# Reading an Interface: Single and Grouped Replacements in a Minibinder for an IclR Family Regulator

The target is an IclR family transcriptional regulator from Fictibacillus, possibly one domain of the full protein. Proteins of this family are bacterial transcription factors that typically pair a DNA-binding domain with a domain that senses small molecules.

The site studied here mixes greasy and charged surface. Target strands supply Tyr117, Arg128, Ile129, Tyr130, Pro131, Ile213 and Leu215. Nearby loops add the charged residues Arg23, Asp24, Glu132 and Glu187, along with Ile127 and Leu188, and a helix contributes Glu35.

Target sequence: MDKSSKNGSVEKALNILEFFNERDPFYTLQQLSTETGYPKTTLFRLLCSLEKFGYVRRILKNGEILFGLGWVFIEKAALVKDQINLKELARDEMISLRNKTNLSVQLALQDGKEAIYIEQIPSFQPIRIYPEIGKRVPLYSAACPRVLLAYLSHREQEGILSDSKSNNLYQELVRIREKGFAVSKGELAEGTIAMAVPVFDGQKEVIASLSVIGLEHDHIFKDTKEVIISLKIASEAITTKLQG

The binder is a minibinder of 94 residues, and it is the first current lead.

Starting binder sequence: MSDEEEFEEFLRRFRLAVRIAKGESFPPFPVEIPHPGITIKISKSSPPSSSSSSSSRNRARYRIGGLEIEFDFDDDDEESRRRRRRYEGLASAV

Backbone model:
């Protein structure tokens, strides 16, 4: 049996799941074949496997069979309950921060070598840049994930940084830990600035990263100190809520 | 402001958003323009493909030049349909 064929089928099945989103929660077989580029026979076999384990469900609408995410995801979401509670507790503070700064606000957790964005509050500005909820990025990629990386042990940092091309990132992580915040310019997209701070639990362990992002020409970035202060206040308010 | 001034300001924002979305920074995030009556979201497409479009009740999606451009309209009255045509035309300028 060819190992590449076995791994390819699993990755293809997982790739199908990535197409379902808030705007397009259901697809026909034809639509999925077009979007993925997989032949219908291959796609149908993969969908049947996903359906067997509850990751995909089918519905009948206007005489057409549509496929969407299955009910297993509700069960799996309950197993990560603490991250869901953090999202709910943090939302009001994130909205307050957005209102004060008029920047898009994000909250991210570590998951292995990656950060995953679990909440975001878009700015009121005429151009908004923000990750979709569920987006994953390497821990070394920008201010928000680097905050998470900076508070890991040196051994953990080394294991993650082996995938990075930058040899001087370690010095930046030390500075982030010393200052309690991270700033990135142009690393998410050209002409952007992101700023992030850790969110601590009651045991002073970092459980999340709270960040803002906007365009570098925004006048608010003329006083970056005030943005950082606002981030730290919001982070402390979230920590307080976690203890209640 | 006049309708023409509003459209010209939107056009400047749209061009900037396209330039940002085409950037090589990792990872690419969607760029969103919330405009009265219409929201535009620009992101990178998954693997490159020929131009395509799809449409539902109040949303139109275009895949052009390695980008996905999505227009989400608030209303479906006559005035909104005229605005829709004007703004959707911007996708062809990509």
């Amino acid at each position: 049996m060819d190992k590449s064929s076995k791994n390819g089928s699993v990755e293809k099945a997982l790739n199908i799941l990535e197409f379902f989103n808030e705007r397009d929660p259901f697809y026909t077989l034809q639509q999925l074949s077009t979007e993925t580029g997989y032949p219908k026979t291959t796609l149908f076999r993969l969908l049947c496997s996903l359906e067997k384990f509850g990751y995909v469900r089918r519905i009948l609408k206007n005489g057409e069979i549509l496929f969407g995410l299955g009910w297993v995801f509700i069960e799996k979401a309950a197993l990560v309950k603490d991250q869901i509670n953090l999202k709910e507790l943090a939302r009001d503070e994130m909205i307050s921060l957005r209102n004060k700064t008029n920047l898009s606000v994000q909250l991210a957790l570590q998951d292995g070598k990656e950060a995953i964005y679990i909440e975001q509050i878009p700015s009121f500005q005429p151009i908004r840049i923000y990750p979709e909820i569920g987006k994953r990025v390497p821990l070394y990629s920008a201010a928000c994930p680097r905050v998470l990386l900076a508070y890991l042990s040196h051994r953990e940092q080394e294991g993650i940084l082996s995938d990075s091309k930058s040899n001087n990132l370690y010095q930046e992580l030390v500075r982030i830990r010393e200052k309690g915040f991270a700033v990135s310019k142009g690393e998410l997209a050209e002409g952007t600035i992101a700023m992030a701070v850790p969110v601590f639990d009651g045991q002073k362990e970092v459980i999340a990263s709270l960040s803002v992002i906007g365009l570098e020409h925004d006048h608010i970035f003329k006083d970056t100190k005030e943005v950082i202060i606002s981030l730290k206040i919001a982070s402390e308010a979230i920590t307080t809520k976690l203890q209640g | 402001m006049s309708d023409e001034e509003e459209f010209e300001e939107f056009l400047r924002r749209f061009r900037l958003a396209v330039r940002i979305a085409k950037g090589e920074s990792f990872p690419p995030f969607p760029v969103e323009i919330p405009h009265p009556g219409i929201t535009i979201k620009i992101s990178k497409s998954s693997p490159p493909s020929s131009s395509s479009s799809s449409s539902s009740r109040n949303r139109a999606r275009y895949r052009i030049g390695g980008l996905e451009i999505e227009f989400d309209f608030d209303d479906d009255d006559e005035e909104s349909r005229r605005r829709r045509r004007r703004y959707e035309g911007l996708a062809s300028a990509v």

Structures and binding effects alike are computed here, and no experiment has yet tested them. The model cannot place the starting binder dependably on the target, so its contacts are unknown. Each step below is tried on the current lead and compared with it.

## Step 1: p.Ser25Ala, p.Lys41Pro and p.Arg59Lys

Q: Ser25 lies in a binder loop, Lys41 in strand 2 and Arg59 in strand 4. What happens to predicted binding when all three replacements are made together?

A: The trio is predicted to bind more weakly, so the current lead stays. Neither the old nor the new complex has a trustworthy placement, and contacts cannot explain the loss. Lys41 gives up its positive charge and, as proline, its backbone N–H, which may contribute. Arg59 keeps its charge as lysine, while Ser25 loses only a hydroxyl. The step does not show which replacement matters.

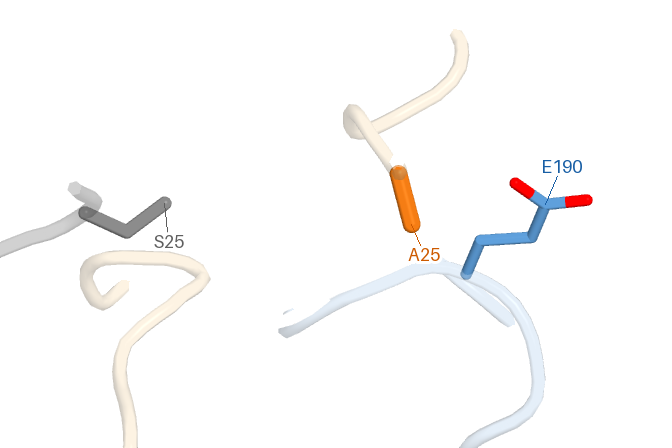
Close-up of p.Ser25Ala, with the old binder laid onto the new pose: old side chain gray, new one orange, target residue Glu190 blue. These views use one predicted model apiece and draw its polar contacts as dashes; the description keeps to bonds found in a majority of the models.

## Step 2: p.Arg59Asn

Q: Arg59, in strand 4 of the binder, becomes a shorter, uncharged asparagine. How does the binder fare?

A: This replacement is predicted to be tolerated, with binding about level with the current lead, which is kept. The old contacts of Arg59 are unknown, and Asn59 forms no lasting contact with the target in its model. The result suggests that a positive charge at position 59 is not essential in this starting context.

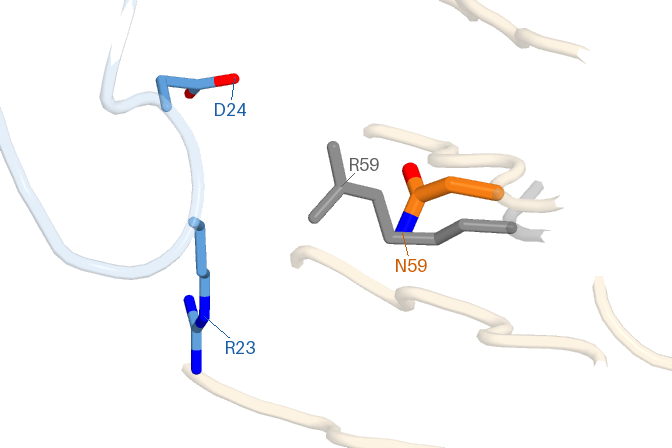
Close-up of p.Arg59Asn, with target residues Arg23 and Asp24.

## Step 3: p.Phe26Tyr

Q: Phe26 sits in the loop leading into strand 1 of the binder. What does adding a hydroxyl to its ring, as tyrosine does, change?

A: Almost nothing: the replacement is predicted to be harmless, and the current lead is retained. No dependable contacts are available before or after. Tyrosine keeps the aromatic ring, which may be why the change costs so little.

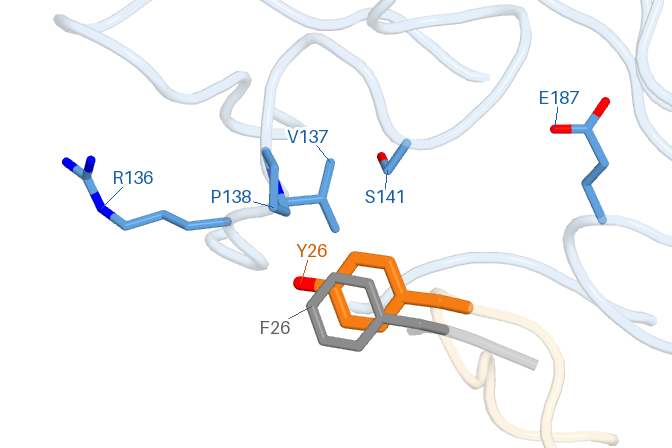
Close-up of p.Phe26Tyr, with target residues Arg136, Val137, Pro138, Ser141 and Glu187.

## Step 4: p.Glu32Ala

Q: Glu32 is in strand 1 of the binder. What if its acidic side chain is cut back to the methyl group of alanine?

A: The change is expected to hurt binding, and the current lead is unchanged. The model still offers no firm placement, so no lost contact can be named. Because alanine removes both the charge and the polar reach of glutamate, one inference is that the acid does useful work here.

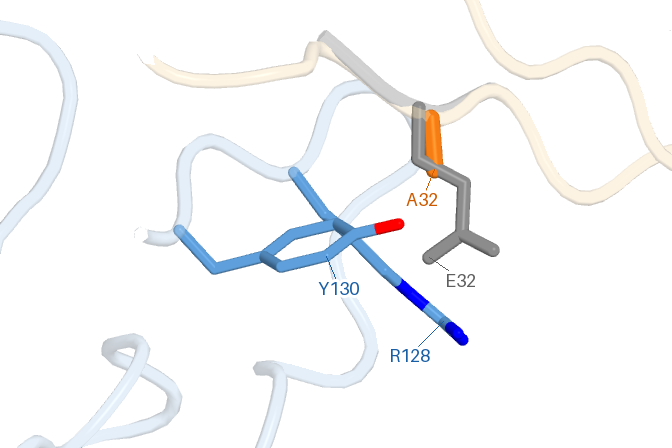
Close-up of p.Glu32Ala, with target residues Arg128 and Tyr130.

## Step 5: p.Phe29Val

Q: Phe29 also belongs to strand 1. Can valine, smaller and still greasy, stand in for it?

A: Not according to the prediction, which has valine binding more weakly; the current lead stays in place. Contacts are unresolved on both sides of the comparison. Valine keeps the greasy character but loses size and the aromatic ring, so the site may need more bulk than valine offers.

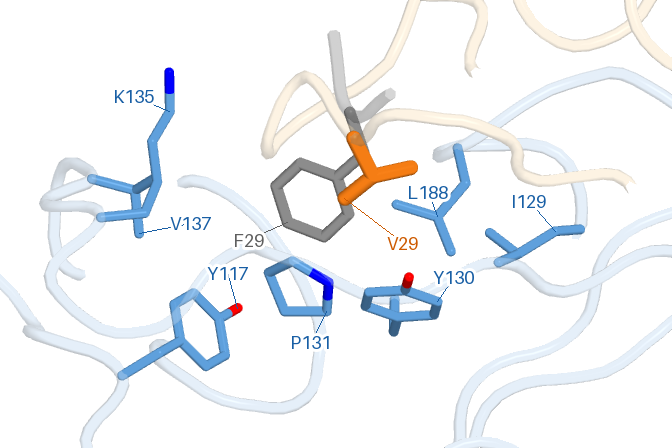
Close-up of p.Phe29Val, with target residues Tyr117, Ile129, Tyr130, Pro131, Lys135, Val137 and Leu188.

## Step 6: p.Arg13Met

Q: Arg13 is on helix 1 of the binder. What follows when its charge is exchanged for the flexible, uncharged chain of methionine?

A: Predicted binding is about the same, so the replacement counts as tolerated and is not carried forward. No reliable contacts exist for either residue. The likely reading is that the positive charge of Arg13 is not what this position depends on.

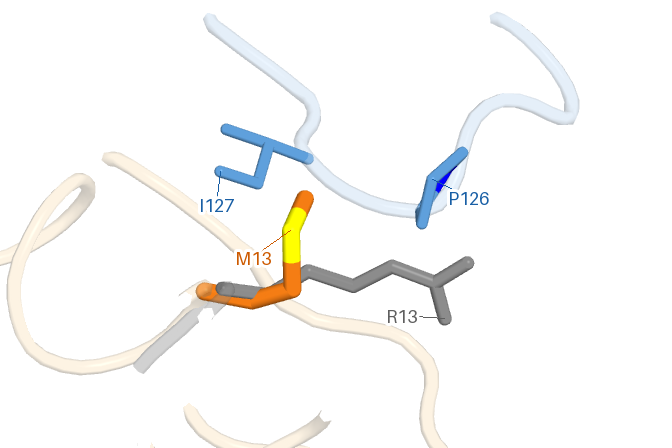
Close-up of p.Arg13Met, with target residues Pro126 and Ile127.

## Step 7: p.Arg13Met, p.Glu32Asp and p.Arg63Tyr

Q: The methionine on helix 1 returns, now with a shorter acid in strand 1 and a tyrosine replacing an arginine in strand 4. How does the set compare with the current lead?

A: The set is predicted to be harmful, and the current lead remains. Its contacts cannot be read from the model. Since p.Arg13Met alone is predicted to be neutral, the loss more likely comes from p.Glu32Asp, p.Arg63Tyr or the combination. Aspartate keeps the charge but is shorter, while tyrosine removes a positive charge; the step cannot separate the two.

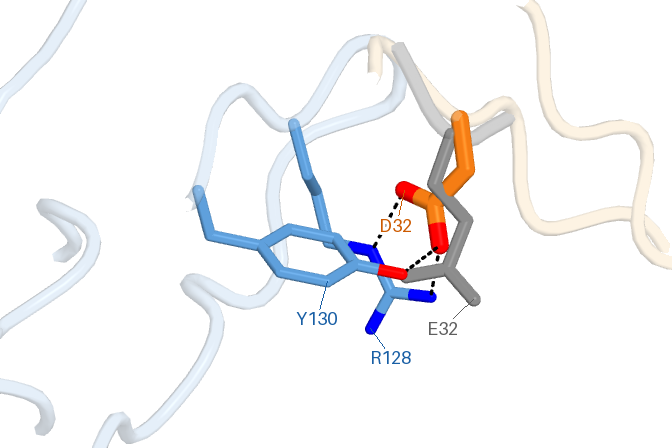
Close-up of p.Glu32Asp, with target residues Arg128 and Tyr130.

## Step 8: p.Ser43Arg

Q: Ser43 lies in strand 2 of the binder. What does a long, positively charged arginine do in place of this small polar residue?

A: It is predicted to bind far more tightly, and the variant becomes the current lead. The contacts of Ser43 were unresolved, but Arg43 is now placed with confidence. It forms a salt bridge with the target's Glu132 and lies against the target's Arg23, a neighbor of like charge. The attraction to Glu132 probably outweighs any repulsion from Arg23.

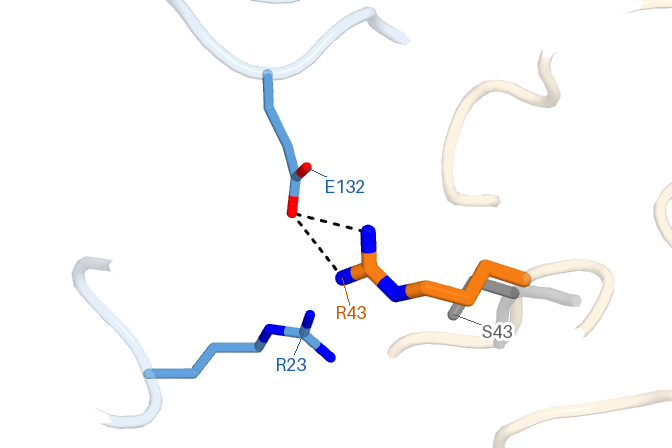
Close-up of p.Ser43Arg, with target residues Arg23 and Glu132.

## Step 9: p.Phe26Ser

Q: The loop residue Phe26 is changed again, this time to a small, polar serine. What is the effect on the new lead?

A: The replacement is predicted to be damaging, so the lead with Arg43 is kept. Phe26 itself holds no lasting contact in that lead, and Ser26 only brushes the target's Glu187 and Leu188. The losses appear nearby: binder Ile20 leaves Leu215, Glu24 leaves Ala189, and Ser25 loses a backbone-to-backbone hydrogen bond with Leu188. Serine has neither the bulk nor the greasy ring shared by phenylalanine and tyrosine, which may leave this loop less well settled.

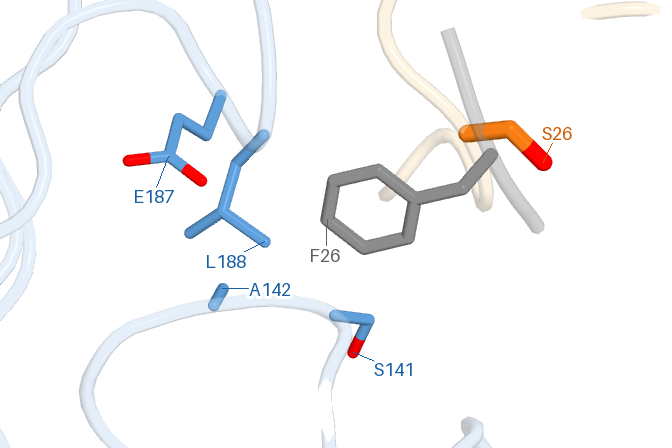
Close-up of p.Phe26Ser, with target residues Ser141, Ala142, Glu187 and Leu188.

## Step 10: p.Glu32Phe

Q: What happens when strand 1 carries a large aromatic residue at position 32 instead of an acid?

A: Predicted binding becomes far weaker, and the current lead stands. Glu32 forms a salt bridge with the target's Arg128 and a hydrogen bond to Tyr130, besides resting against both. Phe32 still touches both and keeps the backbone-to-backbone hydrogen bond with Arg128, but the salt bridge and the bond to Tyr130 disappear. Elsewhere, Phe29 leaves Ile213 and Arg43 leaves Arg23, while Lys41 gains a salt bridge with Glu132. The main inference is that greasy contact cannot replace a negative charge facing Arg128.

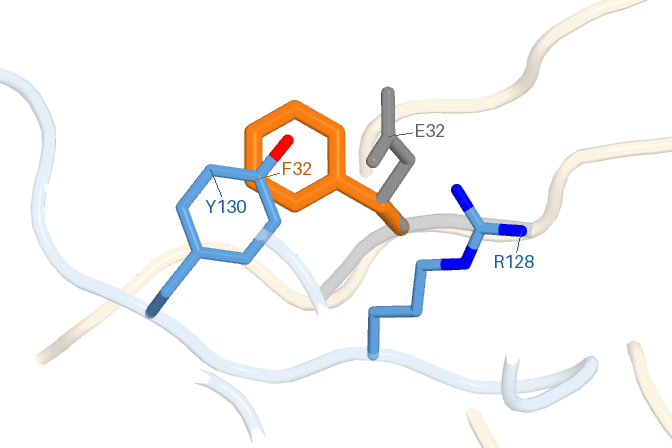
Close-up of p.Glu32Phe, with target residues Arg128 and Tyr130.

## Step 11: p.Ala17Phe

Q: Ala17 is a small residue on helix 1. Does the binder accept a phenylalanine there?

A: No; the replacement is expected to hurt badly, and the current lead is retained. Ala17 makes only light contact with the target's Ile127. With Phe17, the model loses its dependable placement, so no new contact can be described. The much larger ring may simply not fit beside the target.

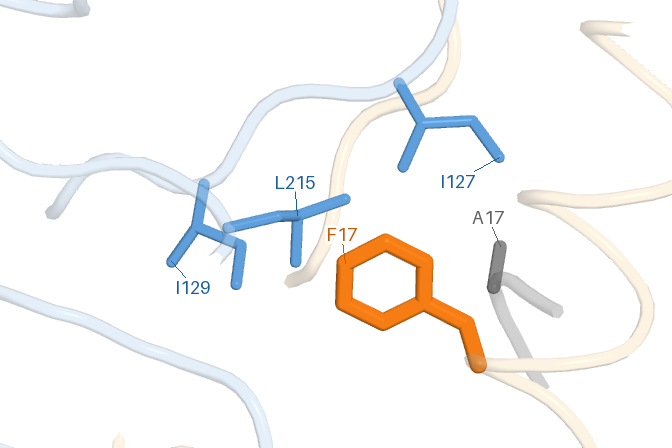
Close-up of p.Ala17Phe, with target residues Ile127, Ile129 and Leu215.

## Step 12: p.Pro30Ile

Q: Pro30 sits in strand 1, between Phe29 and Val31. What changes when isoleucine takes its place?

A: The replacement is predicted to be advantageous and is carried forward in a new current lead. Pro30 lies against the target's Glu132. Ile30 keeps that contact, adds one with Tyr130 and forms a backbone-to-backbone hydrogen bond with Tyr130. Proline has no backbone N–H to offer, so restoring one may help this strand pair with the target. Around it, Ile20 moves from Leu215 to Ile129, Phe26 reaches Pro138, and Glu24 leaves Ala189.

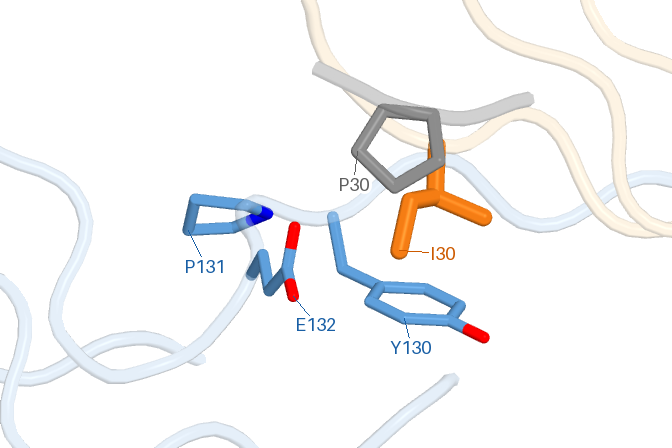
Close-up of p.Pro30Ile, with target residues Tyr130, Pro131 and Glu132.

## Step 13: p.Leu16Ile, p.Glu24Asp and p.Glu68Pro

Q: These replacements fall on helix 1, the following loop and strand 5. What is their joint effect?

A: Together they are predicted to weaken binding, and the lead with Ile30 stays. Ile16 keeps the contact that Leu16 makes with the target's Ile127. Asp24 loses the light touch Glu24 had on Leu188 and Ala189. Pro68 cannot form the salt bridge that joins Glu68 to Arg23, a plausible source of the loss, though the step does not isolate it. Arg59 now lies against the like-charged Arg23, Ser25 gains contact with Leu188, and Phe26 leaves Pro138.

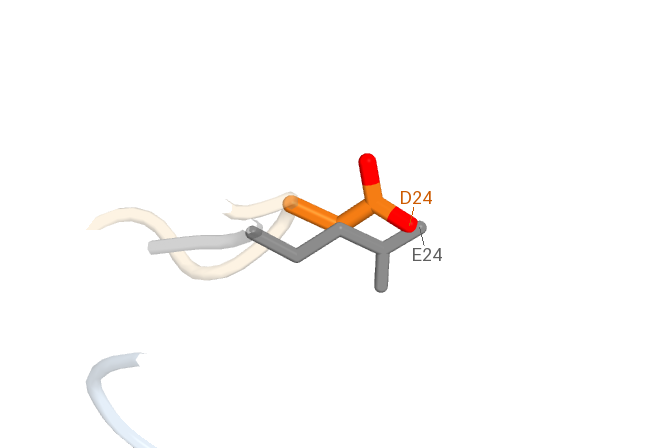
Close-up of p.Glu24Asp, with no target residue close enough to be drawn.

## Step 14: p.Arg61Met

Q: Arg61, in strand 4, becomes methionine. Does predicted binding depend on its charge?

A: Apparently not much, as the change is predicted to be tolerated, about equal to the current lead, which is kept. Arg61 forms a salt bridge with the target's Asp24 but also sits close to the like-charged Arg23. Met61 still rests against Arg23 without either charge effect. Losing an attraction and a repulsion together may roughly cancel out.

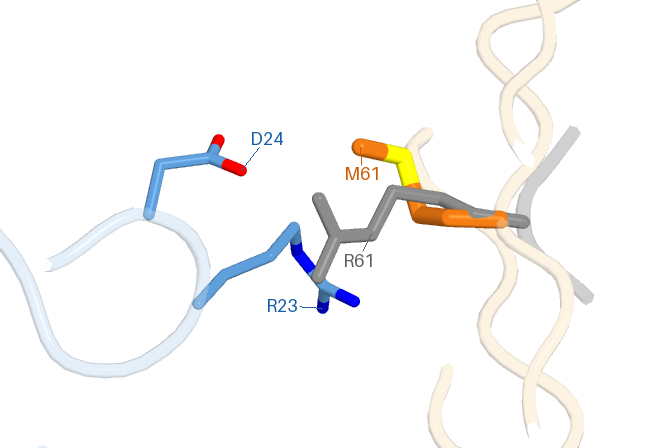
Close-up of p.Arg61Met, with target residues Arg23 and Asp24.

## Step 15: p.Pro47Asn, p.Ser54Arg and p.Glu70Asp

Q: A loop residue, a strand 3 residue and a strand 5 residue change together. How does this trio compare with the current lead?

A: The trio is predicted to be helpful, and it becomes the current lead. Position 47 has no lasting target contact before or after. Ser54 has none either, but Arg54 forms a salt bridge with the target's Asp24. Glu70 only skims Arg23, whereas Asp70 lies against it and forms a salt bridge. These new pairings of opposite charge may explain the gain, but credit cannot be divided among the replacements. Nearby, Ile20 gains Ala189, Pro27 gains Leu188, and Phe26 shifts from Pro138 and Ser141 to Ile129, while Phe29 leaves Ile129.

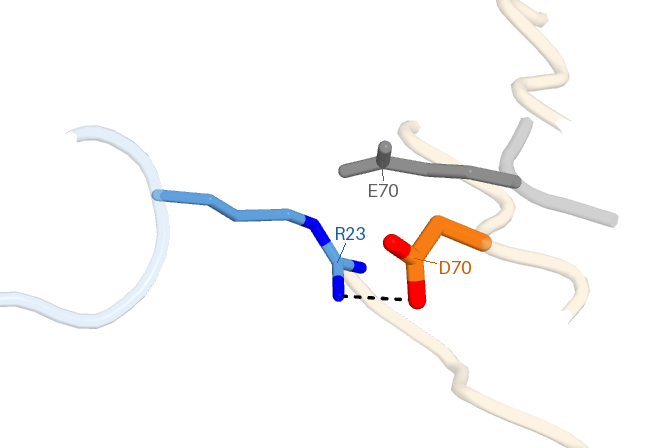
Close-up of p.Glu70Asp, with target residue Arg23.

## The final design

The best design overall is the lead from Step 15. It carries p.Pro30Ile, p.Ser43Arg, p.Pro47Asn, p.Ser54Arg and p.Glu70Asp, and it is predicted to bind far more tightly than the starting binder, with a confidently modeled interface.

Final binder sequence: MSDEEEFEEFLRRFRLAVRIAKGESFPPFIVEIPHPGITIKIRKSSNPSSSSSRSSRNRARYRIGGLEIDFDFDDDDEESRRRRRRYEGLASAV

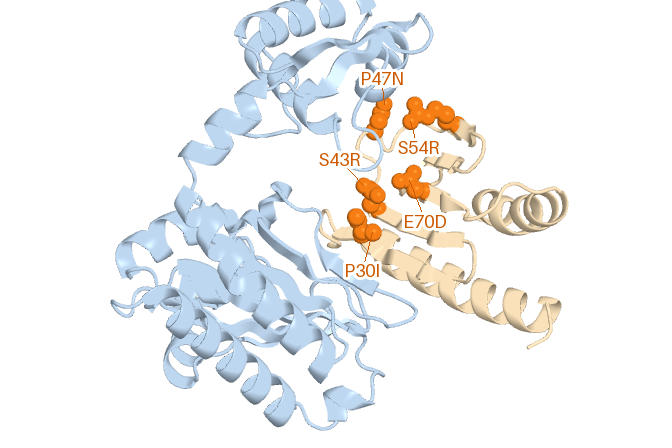
The whole final complex, with the target pale blue, the binder pale orange, and the side chains that differ from the start shown as orange spheres.

## What this target wants from a binder

The predictions favor a strand that pairs with the target's own strand around Arg128 and Tyr130. At position 32 they favor glutamate, which meets Arg128 by charge and Tyr130 by hydrogen bond. Alanine and phenylalanine both look worse, and aspartate is doubtful because it was tried only within a group. At position 30, isoleucine is favored over proline.

Greasy side chains suit the neighboring surface. Phe29 rests against Tyr117, Tyr130, Pro131 and Ile213, and valine is predicted to be a poor substitute. Position 26 appears to want an aromatic ring, with tyrosine tolerated and serine harmful. On helix 1, Leu16 and Ile20 meet greasy target residues, position 17 should stay small, and position 13 seems to accept arginine or methionine.

Charge should be matched to its partner. Arginine at position 43 is strongly favored opposite Glu132. Acids at positions 70 and 72 pair with Arg23, and arginine at position 54 pairs with Asp24, though the benefits at 54 and 70 were predicted only as part of a group. Since Arg23 and Asp24 are neighbors, a positive side chain there can meet attraction and repulsion at once, which may be why single losses of charge at positions 59 and 61 look harmless.

The predictions advise against removing the acid at position 32, crowding position 17, or shrinking the aromatic residues at positions 26 and 29. Glu68 also deserves care: in the final model it sits near the like-charged Glu35, yet replacing it with proline was tried only in a group that is predicted to bind more weakly.